# Reading the interface of a dehydratase minibinder

The surface this binder covers on a Pasteurellaceae dehydratase spans strands bearing aromatic and aliphatic side chains, part of a helix, and loops carrying charged residues. The 92-residue minibinder meets it with two helices and the loop between them.

Target sequence: MFDLTCPITHIAPLLPHSGEMVLLQQIDEFGEDFLIAQAQVSADHILLKNGKLASFVGAEIMAQGIAAWAGCKCVRAGQPIGLGYWLGTRKLHIYQQNIPVGSTLEIRIQRSLEDDTGFGVFDCQLRNKNTNELIIEGTLNVLRPPKEKKV

Starting binder: GLEEEVRRASEEFKALLAEAEEKVEKLAAVAERKLKQLGREYVGNSLFPPPLADDPEYRRKFREKDEAAERAEEAFDRLLEARRELARARAQ

Co-folded model of the target and the binder:
Amino acid sequence: MFDLTCPITHIAPLLPHSGEMVLLQQIDEFGEDFLIAQAQVSADHILLKNGKLASFVGAEIMAQGIAAWAGCKCVRAGQPIGLGYWLGTRKLHIYQQNIPVGSTLEIRIQRSLEDDTGFGVFDCQLRNKNTNELIIEGTLNVLRPPKEKKV
Amino acid sequence: GLEEEVRRASEEFKALLAEAEEKVEKLAAVAERKLKQLGREYVGNSLFPPPLADDPEYRRKFREKDEAAERAEEAFDRLLEARRELARARAQ
Repeated sequence: MFDLTCPITHIAPLLPHSGEMVLLQQIDEFGEDFLIAQAQVSADHILLKNGKLASFVGAEIMAQGIAAWAGCKCVRAGQPIGLGYWLGTRKLHIYQQNIPVGSTLEIRIQRSLEDDTGFGVFDCQLRNKNTNELIIEGTLNVLRPPKEKKV
Repeated sequence: GLEEEVRRASEEFKALLAEAEEKVEKLAAVAERKLKQLGREYVGNSLFPPPLADDPEYRRKFREKDEAAERAEEAFDRLLEARRELARARAQ
């Protein structure tokens, strides 16, 4: 069984993503409606272009924070890991254009609303831990269908 | 009345959310097919399509999904406003 004692570093089993697309390195804490995690921007990061990580990639990293939170809740409830879809990022504010290689990022997500259709609204922040600077903040909207069907 | 307004807003949101869900599923199917052709295993959605950034079919489906999602999100905002208005009226 998965050990959910934080810090959690075995993240892949909590996500529908696999291999090189697992972008989180550690979950520091999670609860009923929140999660705090870390991501590393290493020199071999899968999403680097020309030695830089474009800050909009941070939205993908924050979305994995939501997926990890949902995964933790599924495991705690004895349920299989399901797929979710993020729909949009209407209220994201990006304060930096690029994230330097070597950065340690802190992801904070907070569930704001959840509807019985599976529609969820999450407040999200991405912060550079090395400089304590906010990189992105705003809202991610997701859809977690009640029952996932395989393609 | 305000109750009927909430019901209408809820029905509109659910219809638009269903449309957005359909577009998301089609986008995911395109991504899965294309990544398989490249010999990669990939599951899930991307907010940005870095692995398939230059693929015309993926870009078109992503725009379709994004447009449908925006309509659903706007309908959700209207639903929330209708719910707040009803709640205020009931508190009086």

All structures and binding changes here are computational predictions, not experimental observations. Each mutant is compared with the parent sequence, meaning the best design up to that point.

## R40D

Q: Would R40D be preferred over the parent sequence for engaging the target?

A: No, the parent is predicted to bind better. R40, in the binder's loop, forms a salt bridge with target E20. Aspartate has no lasting contact, plausibly because it is shorter and shares the glutamate's negative charge.

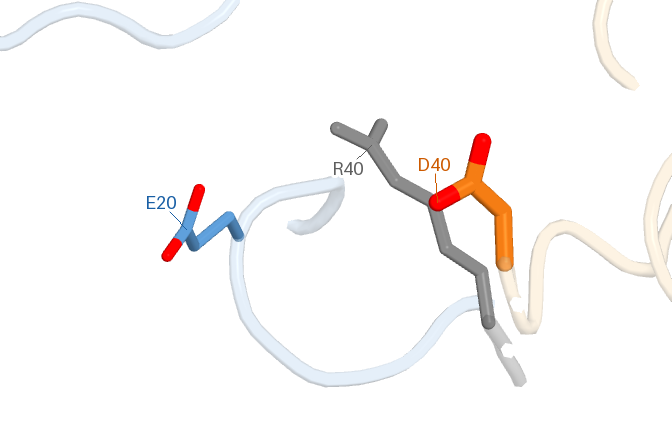
R40D and target E20, with the old side chain in gray, the new one in orange and target residues in blue. Only one of the repeated predictions is pictured each time, with dashes for its possible hydrogen bonds; the discussion ignores those that don't recur across predictions.

## E73F

Q: Does E73F undermine what the parent sequence already does well?

A: No, it improves predicted binding and is carried forward. On binder helix 2, E73 pairs with target R90 and hydrogen-bonds to N141 and the G88 backbone. Phenylalanine trades those bonds for packing against the same residues plus target L87 and F119, suggesting that this site rewards a broad nonpolar face.

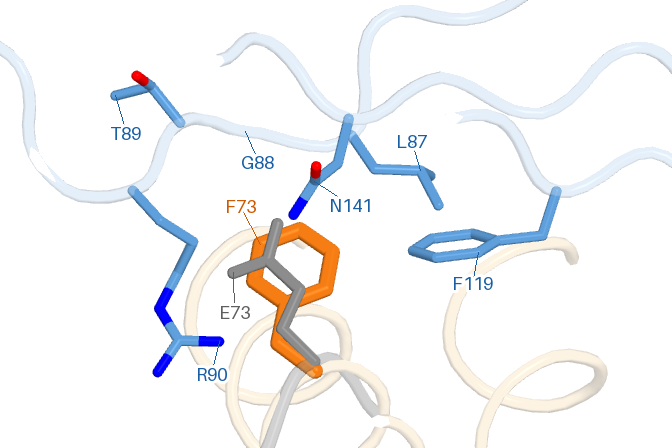
E73F among target L87, G88, R90, F119 and N141.

## F73M

Q: Is the F73M mutant going to bind the target worse?

A: Yes, far worse in the prediction. Methionine still reaches target L87, G88, R90 and N141 but misses F119, and binder K65 loses its hydrogen bond to the target L87 backbone. Hydrophobicity alone seems insufficient without the ring's shape.

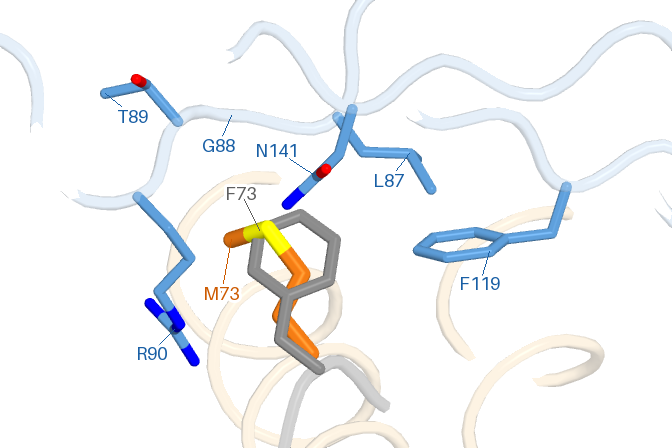
F73M among target L87, G88, R90, F119 and N141.

## S10R

Q: Relative to the parent sequence, would S10R be expected to raise or lower binding?

A: Raise it, most likely, and the change is kept. S10, on binder helix 1, has no stable partner. The longer, positive arginine forms salt bridges with target D115 and D116, a likely source of the gain.

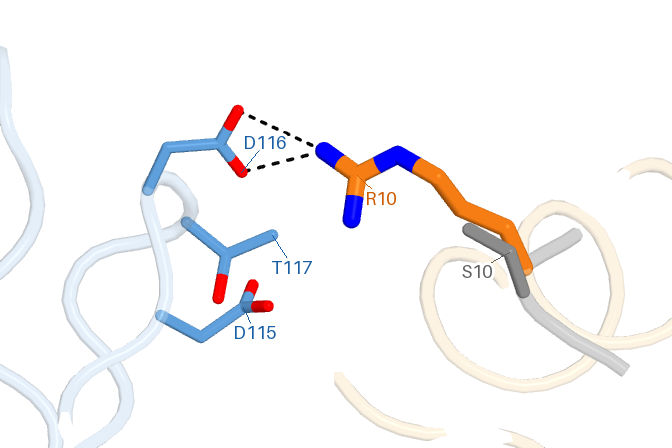
S10R beside target D115, D116 and T117.

## R40Q/R83P

Q: Is R40Q/R83P expected to enhance or reduce affinity?

A: It is expected to reduce it sharply. Binder R40 loses its salt bridge to target E20, and binder R83 its bridge to target D115, with neither replacement holding a contact. Proline may also distort helix 2, but the effects cannot be separated.

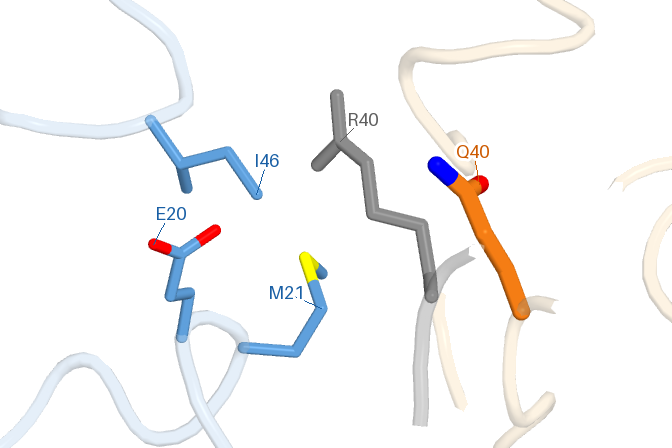
R40Q with target E20, M21 and I46.

## V43F/E74D

Q: Which label fits V43F/E74D: beneficial, detrimental or neutral?

A: Beneficial, by prediction, and both changes join the parent sequence. In the binder loop, V43 lies against target H17 and S18, whereas F43 meets the hydrophobic M21 and I46. On helix 2, E74 only grazes target R90, while D74 forms a salt bridge with it. Either change could explain the gain, which comes even though binder R40 lets go of target E20.

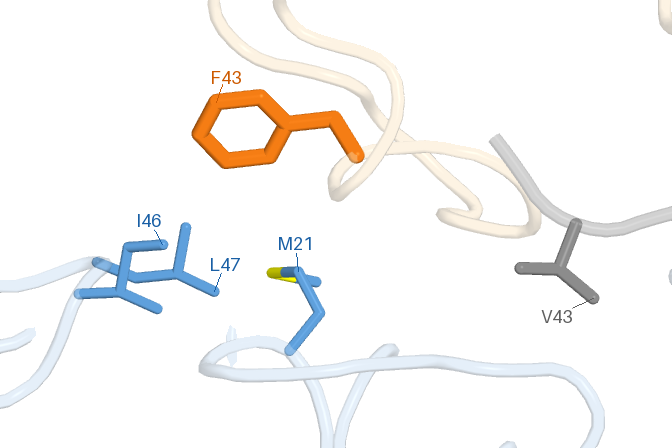
V43F with target M21, I46 and L47, the old binder overlaid on the new pose.

## S46D/L47A

Q: Would S46D/L47A be preferred over the parent sequence?

A: No, modelled binding favors the parent. Binder L47 nestles against target A59, E60, A63 and W86, with a backbone hydrogen bond to E60, while binder S46 brushes target M21 and E60. Neither replacement stays in contact. Alanine is probably too small, and aspartate may be repelled by target E60.

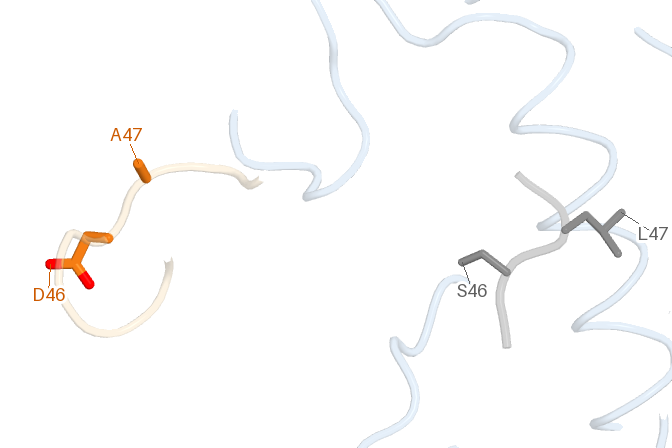
S46D/L47A, the old binder overlaid on the new pose, with no target residue close enough to draw.

## F13N/A20L

Q: Does F13N/A20L undermine the parent sequence's hold on the target?

A: Yes, predicted binding falls steeply. On binder helix 1, F13 rests against target F119 and A20 skims target L87. The mutant cannot be placed reliably, so its contacts are unknown. Lost aromatic packing and crowding by leucine are both possible causes.

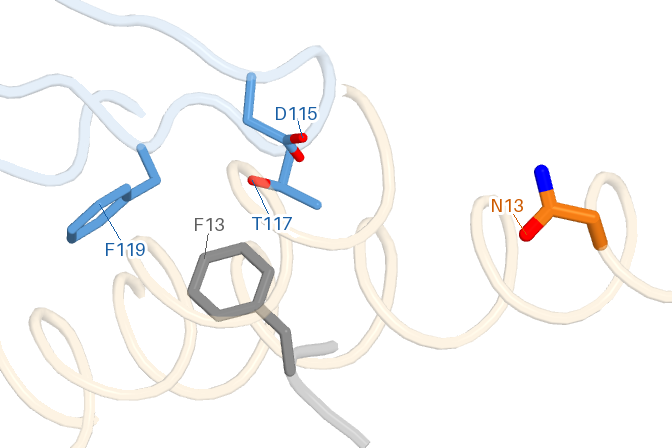
F13N with target D115, T117 and F119, the mutant overlaid on the parent's pose.

## L17D/E70Q

Q: Is L17D/E70Q going to bind the target worse?

A: Yes, it is predicted to bind much worse. L17, on binder helix 1, fits against target T117, F119 and L143, which aspartate hardly reaches. A charge is probably costly in this largely nonpolar patch. On helix 2, E70Q also reduces a salt bridge with target R90 to a hydrogen bond.

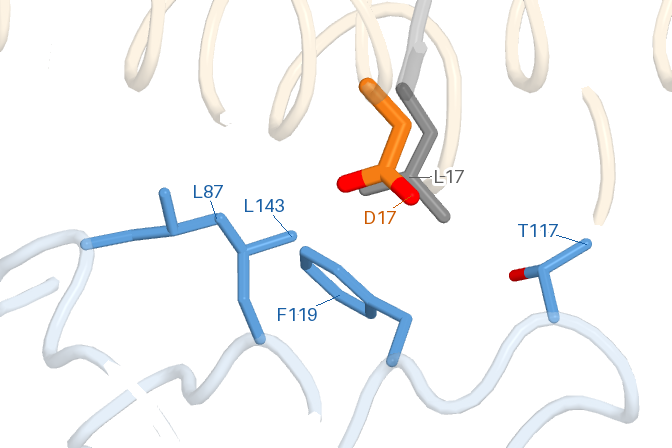
L17D with target L87, T117, F119 and L143.

## A69L/E70Q

Q: Would A69L/E70Q be expected to raise or lower binding?

A: Lower it, most likely by a wide margin. In the parent, binder A69 sits against target L87 and binder E70 pairs with target R90. The mutant has no dependable modelled placement. Leucine may be too bulky, but E70Q is shared with the previous mutant and could contribute to both losses.

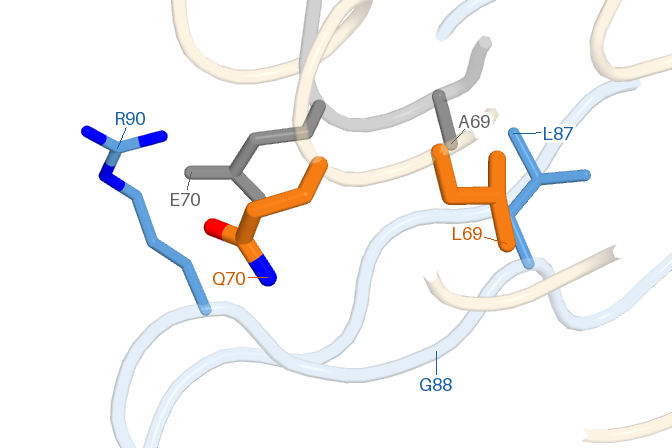
A69L/E70Q with target L87, G88 and R90.

## E25K/F43G

Q: Is E25K/F43G expected to enhance or reduce affinity?

A: It is expected to do neither, so the parent stays. On binder helix 1, K25 keeps E25's contact with target Y85 but forfeits its salt bridge to K149. Binder G43 gives up the ring's packing with target M21 and I46. Binder Y42 gains contact with target M21 and backbone hydrogen bonding to S18, which may compensate.

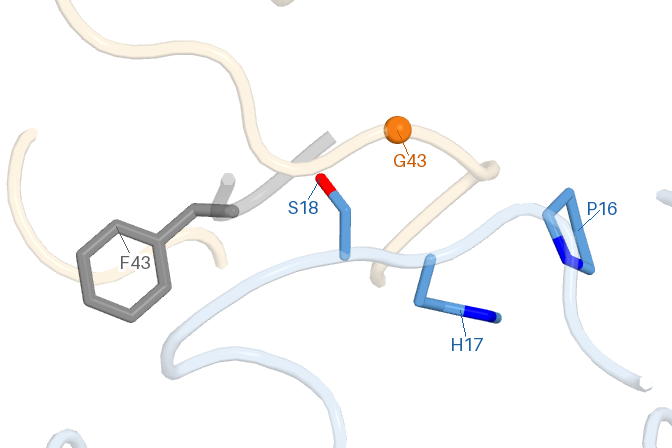
F43G with target P16, H17 and S18, the old binder overlaid on the new pose.

## D54E

Q: Is D54E best labelled beneficial, detrimental or neutral?

A: Neutral, as computed, and it is not kept. Neither acid at this binder loop position engages the target consistently, so the extra length probably matters little.

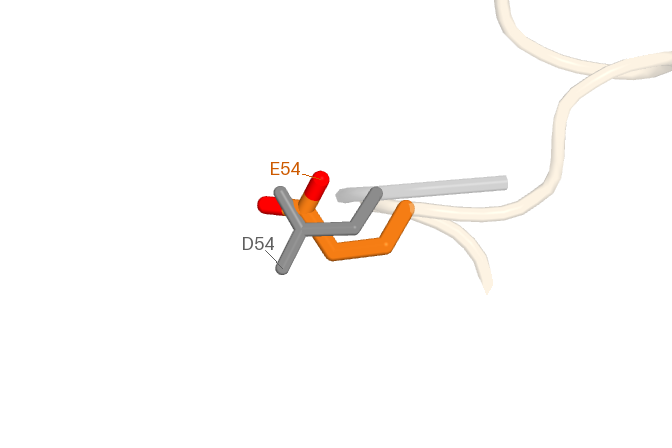
D54E, with no target residue near enough to draw.

## K65W/R83K

Q: Would K65W/R83K be preferred over the parent sequence?

A: No, the parent is predicted to bind far better. On binder helix 2, K65 hydrogen-bonds to the target L87 backbone and R83 pairs with target D115. No trustworthy arrangement emerges for the mutant. Tryptophan may crowd the strand, and lysine may not reproduce arginine's geometry.

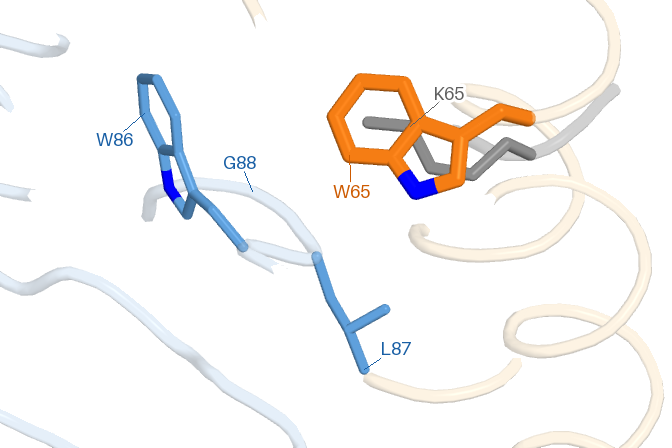
K65W with target W86, L87 and G88.

## E25K/A28N

Q: Does E25K/A28N undermine what the parent sequence does well?

A: No, it is predicted to build on it, and both changes are kept. Binder K25 again retains target Y85 and loses the bridge to K149. Nearby on helix 1, N28 lightly touches target Y85, where A28 has no regular contact. These small differences do not readily explain the gain. Loop shifts may contribute, as binder Y42 gains packing and a backbone hydrogen bond with target M21.

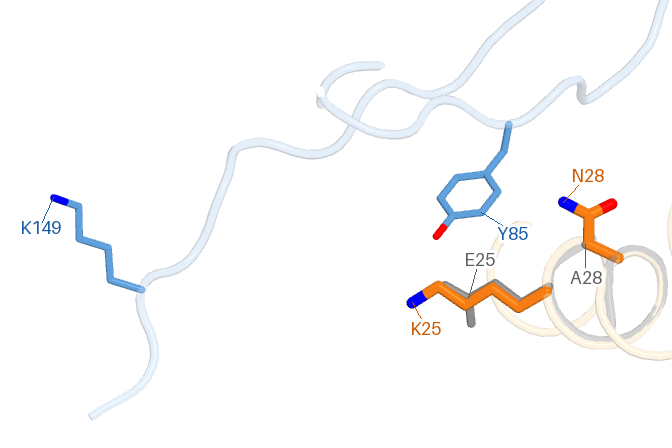
E25K/A28N with target Y85 and K149.

## F13L/D77H

Q: Is F13L/D77H going to bind the target worse?

A: Yes, its computed binding is weaker. Binder L13 meets target T117, whereas F13 meets F119. On helix 2, D77H removes a salt bridge to target R90. Binder F73 also loses contact with target L87 and G88, so several losses may add up.

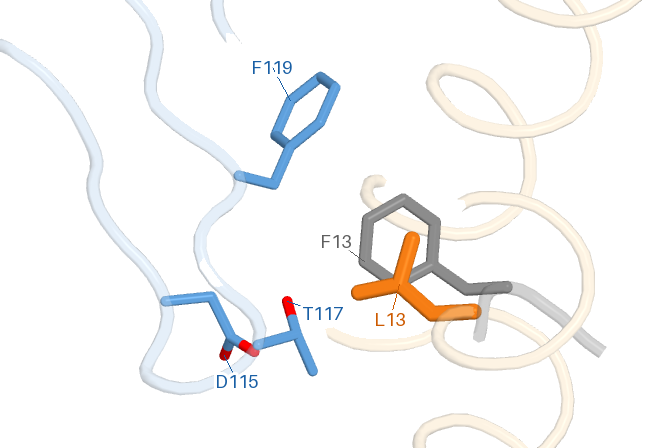
F13L with target D115, T117 and F119.

## K65L/L80P

Q: Relative to the parent sequence, would K65L/L80P be expected to raise or lower binding?

A: Lower it, most likely. Binder L65 only skims target W86 and L87, and its side chain cannot supply lysine's hydrogen bond to the L87 backbone. Binder P80 loses leucine's faint contact with target L113 and may disturb helix 2.

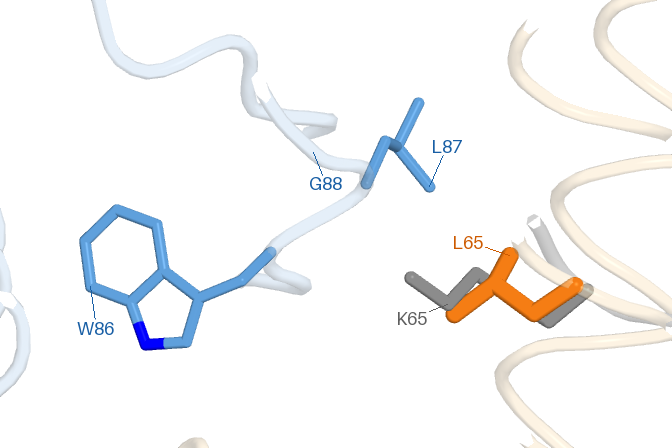
K65L with target W86, L87 and G88.

## What this target wants

The best design overall carries S10R/E25K/A28N/V43F/E73F/E74D and is predicted to bind far better than the start.

Its sequence: GLEEEVRRAREEFKALLAEAEEKVKKLNAVAERKLKQLGREYFGNSLFPPPLADDPEYRRKFREKDEAAERAFDAFDRLLEARRELARARAQ

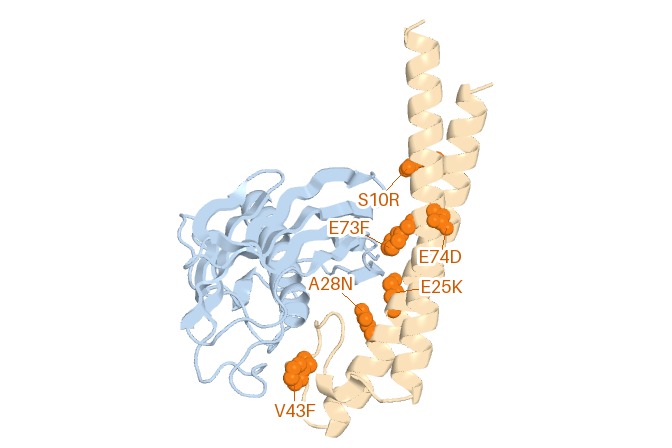
The final complex, with the target pale blue, the binder pale orange and side chains that differ from the start as orange spheres.

The predictions favor a nonpolar center over the target's strands. Binder F73 has the clearest support, outranking both glutamate and methionine. Binder F13, L17 and F76 join it around target F119, while binder V24 and the small A69 cover target L87. From the binder's loop, L47 fits by target W86, and Y42 and F43 meet target M21, although the ring at 43 appears dispensable in some settings.

Around that center, they favor complementary polar groups: binder R10 and R83 by the target's acidic D115 loop, binder E70, D74 and D77 around target R90, and binder K65 donating a hydrogen bond to the target L87 backbone.

They disfavor mutants with polar residues at binder positions 13 or 17, a shortened side chain at 47, extra bulk at 20 or 69, lost acids at 70 or 77, hydrophobic replacements at 65, or proline in helix 2. These cautions come from paired changes, so each position's share remains uncertain.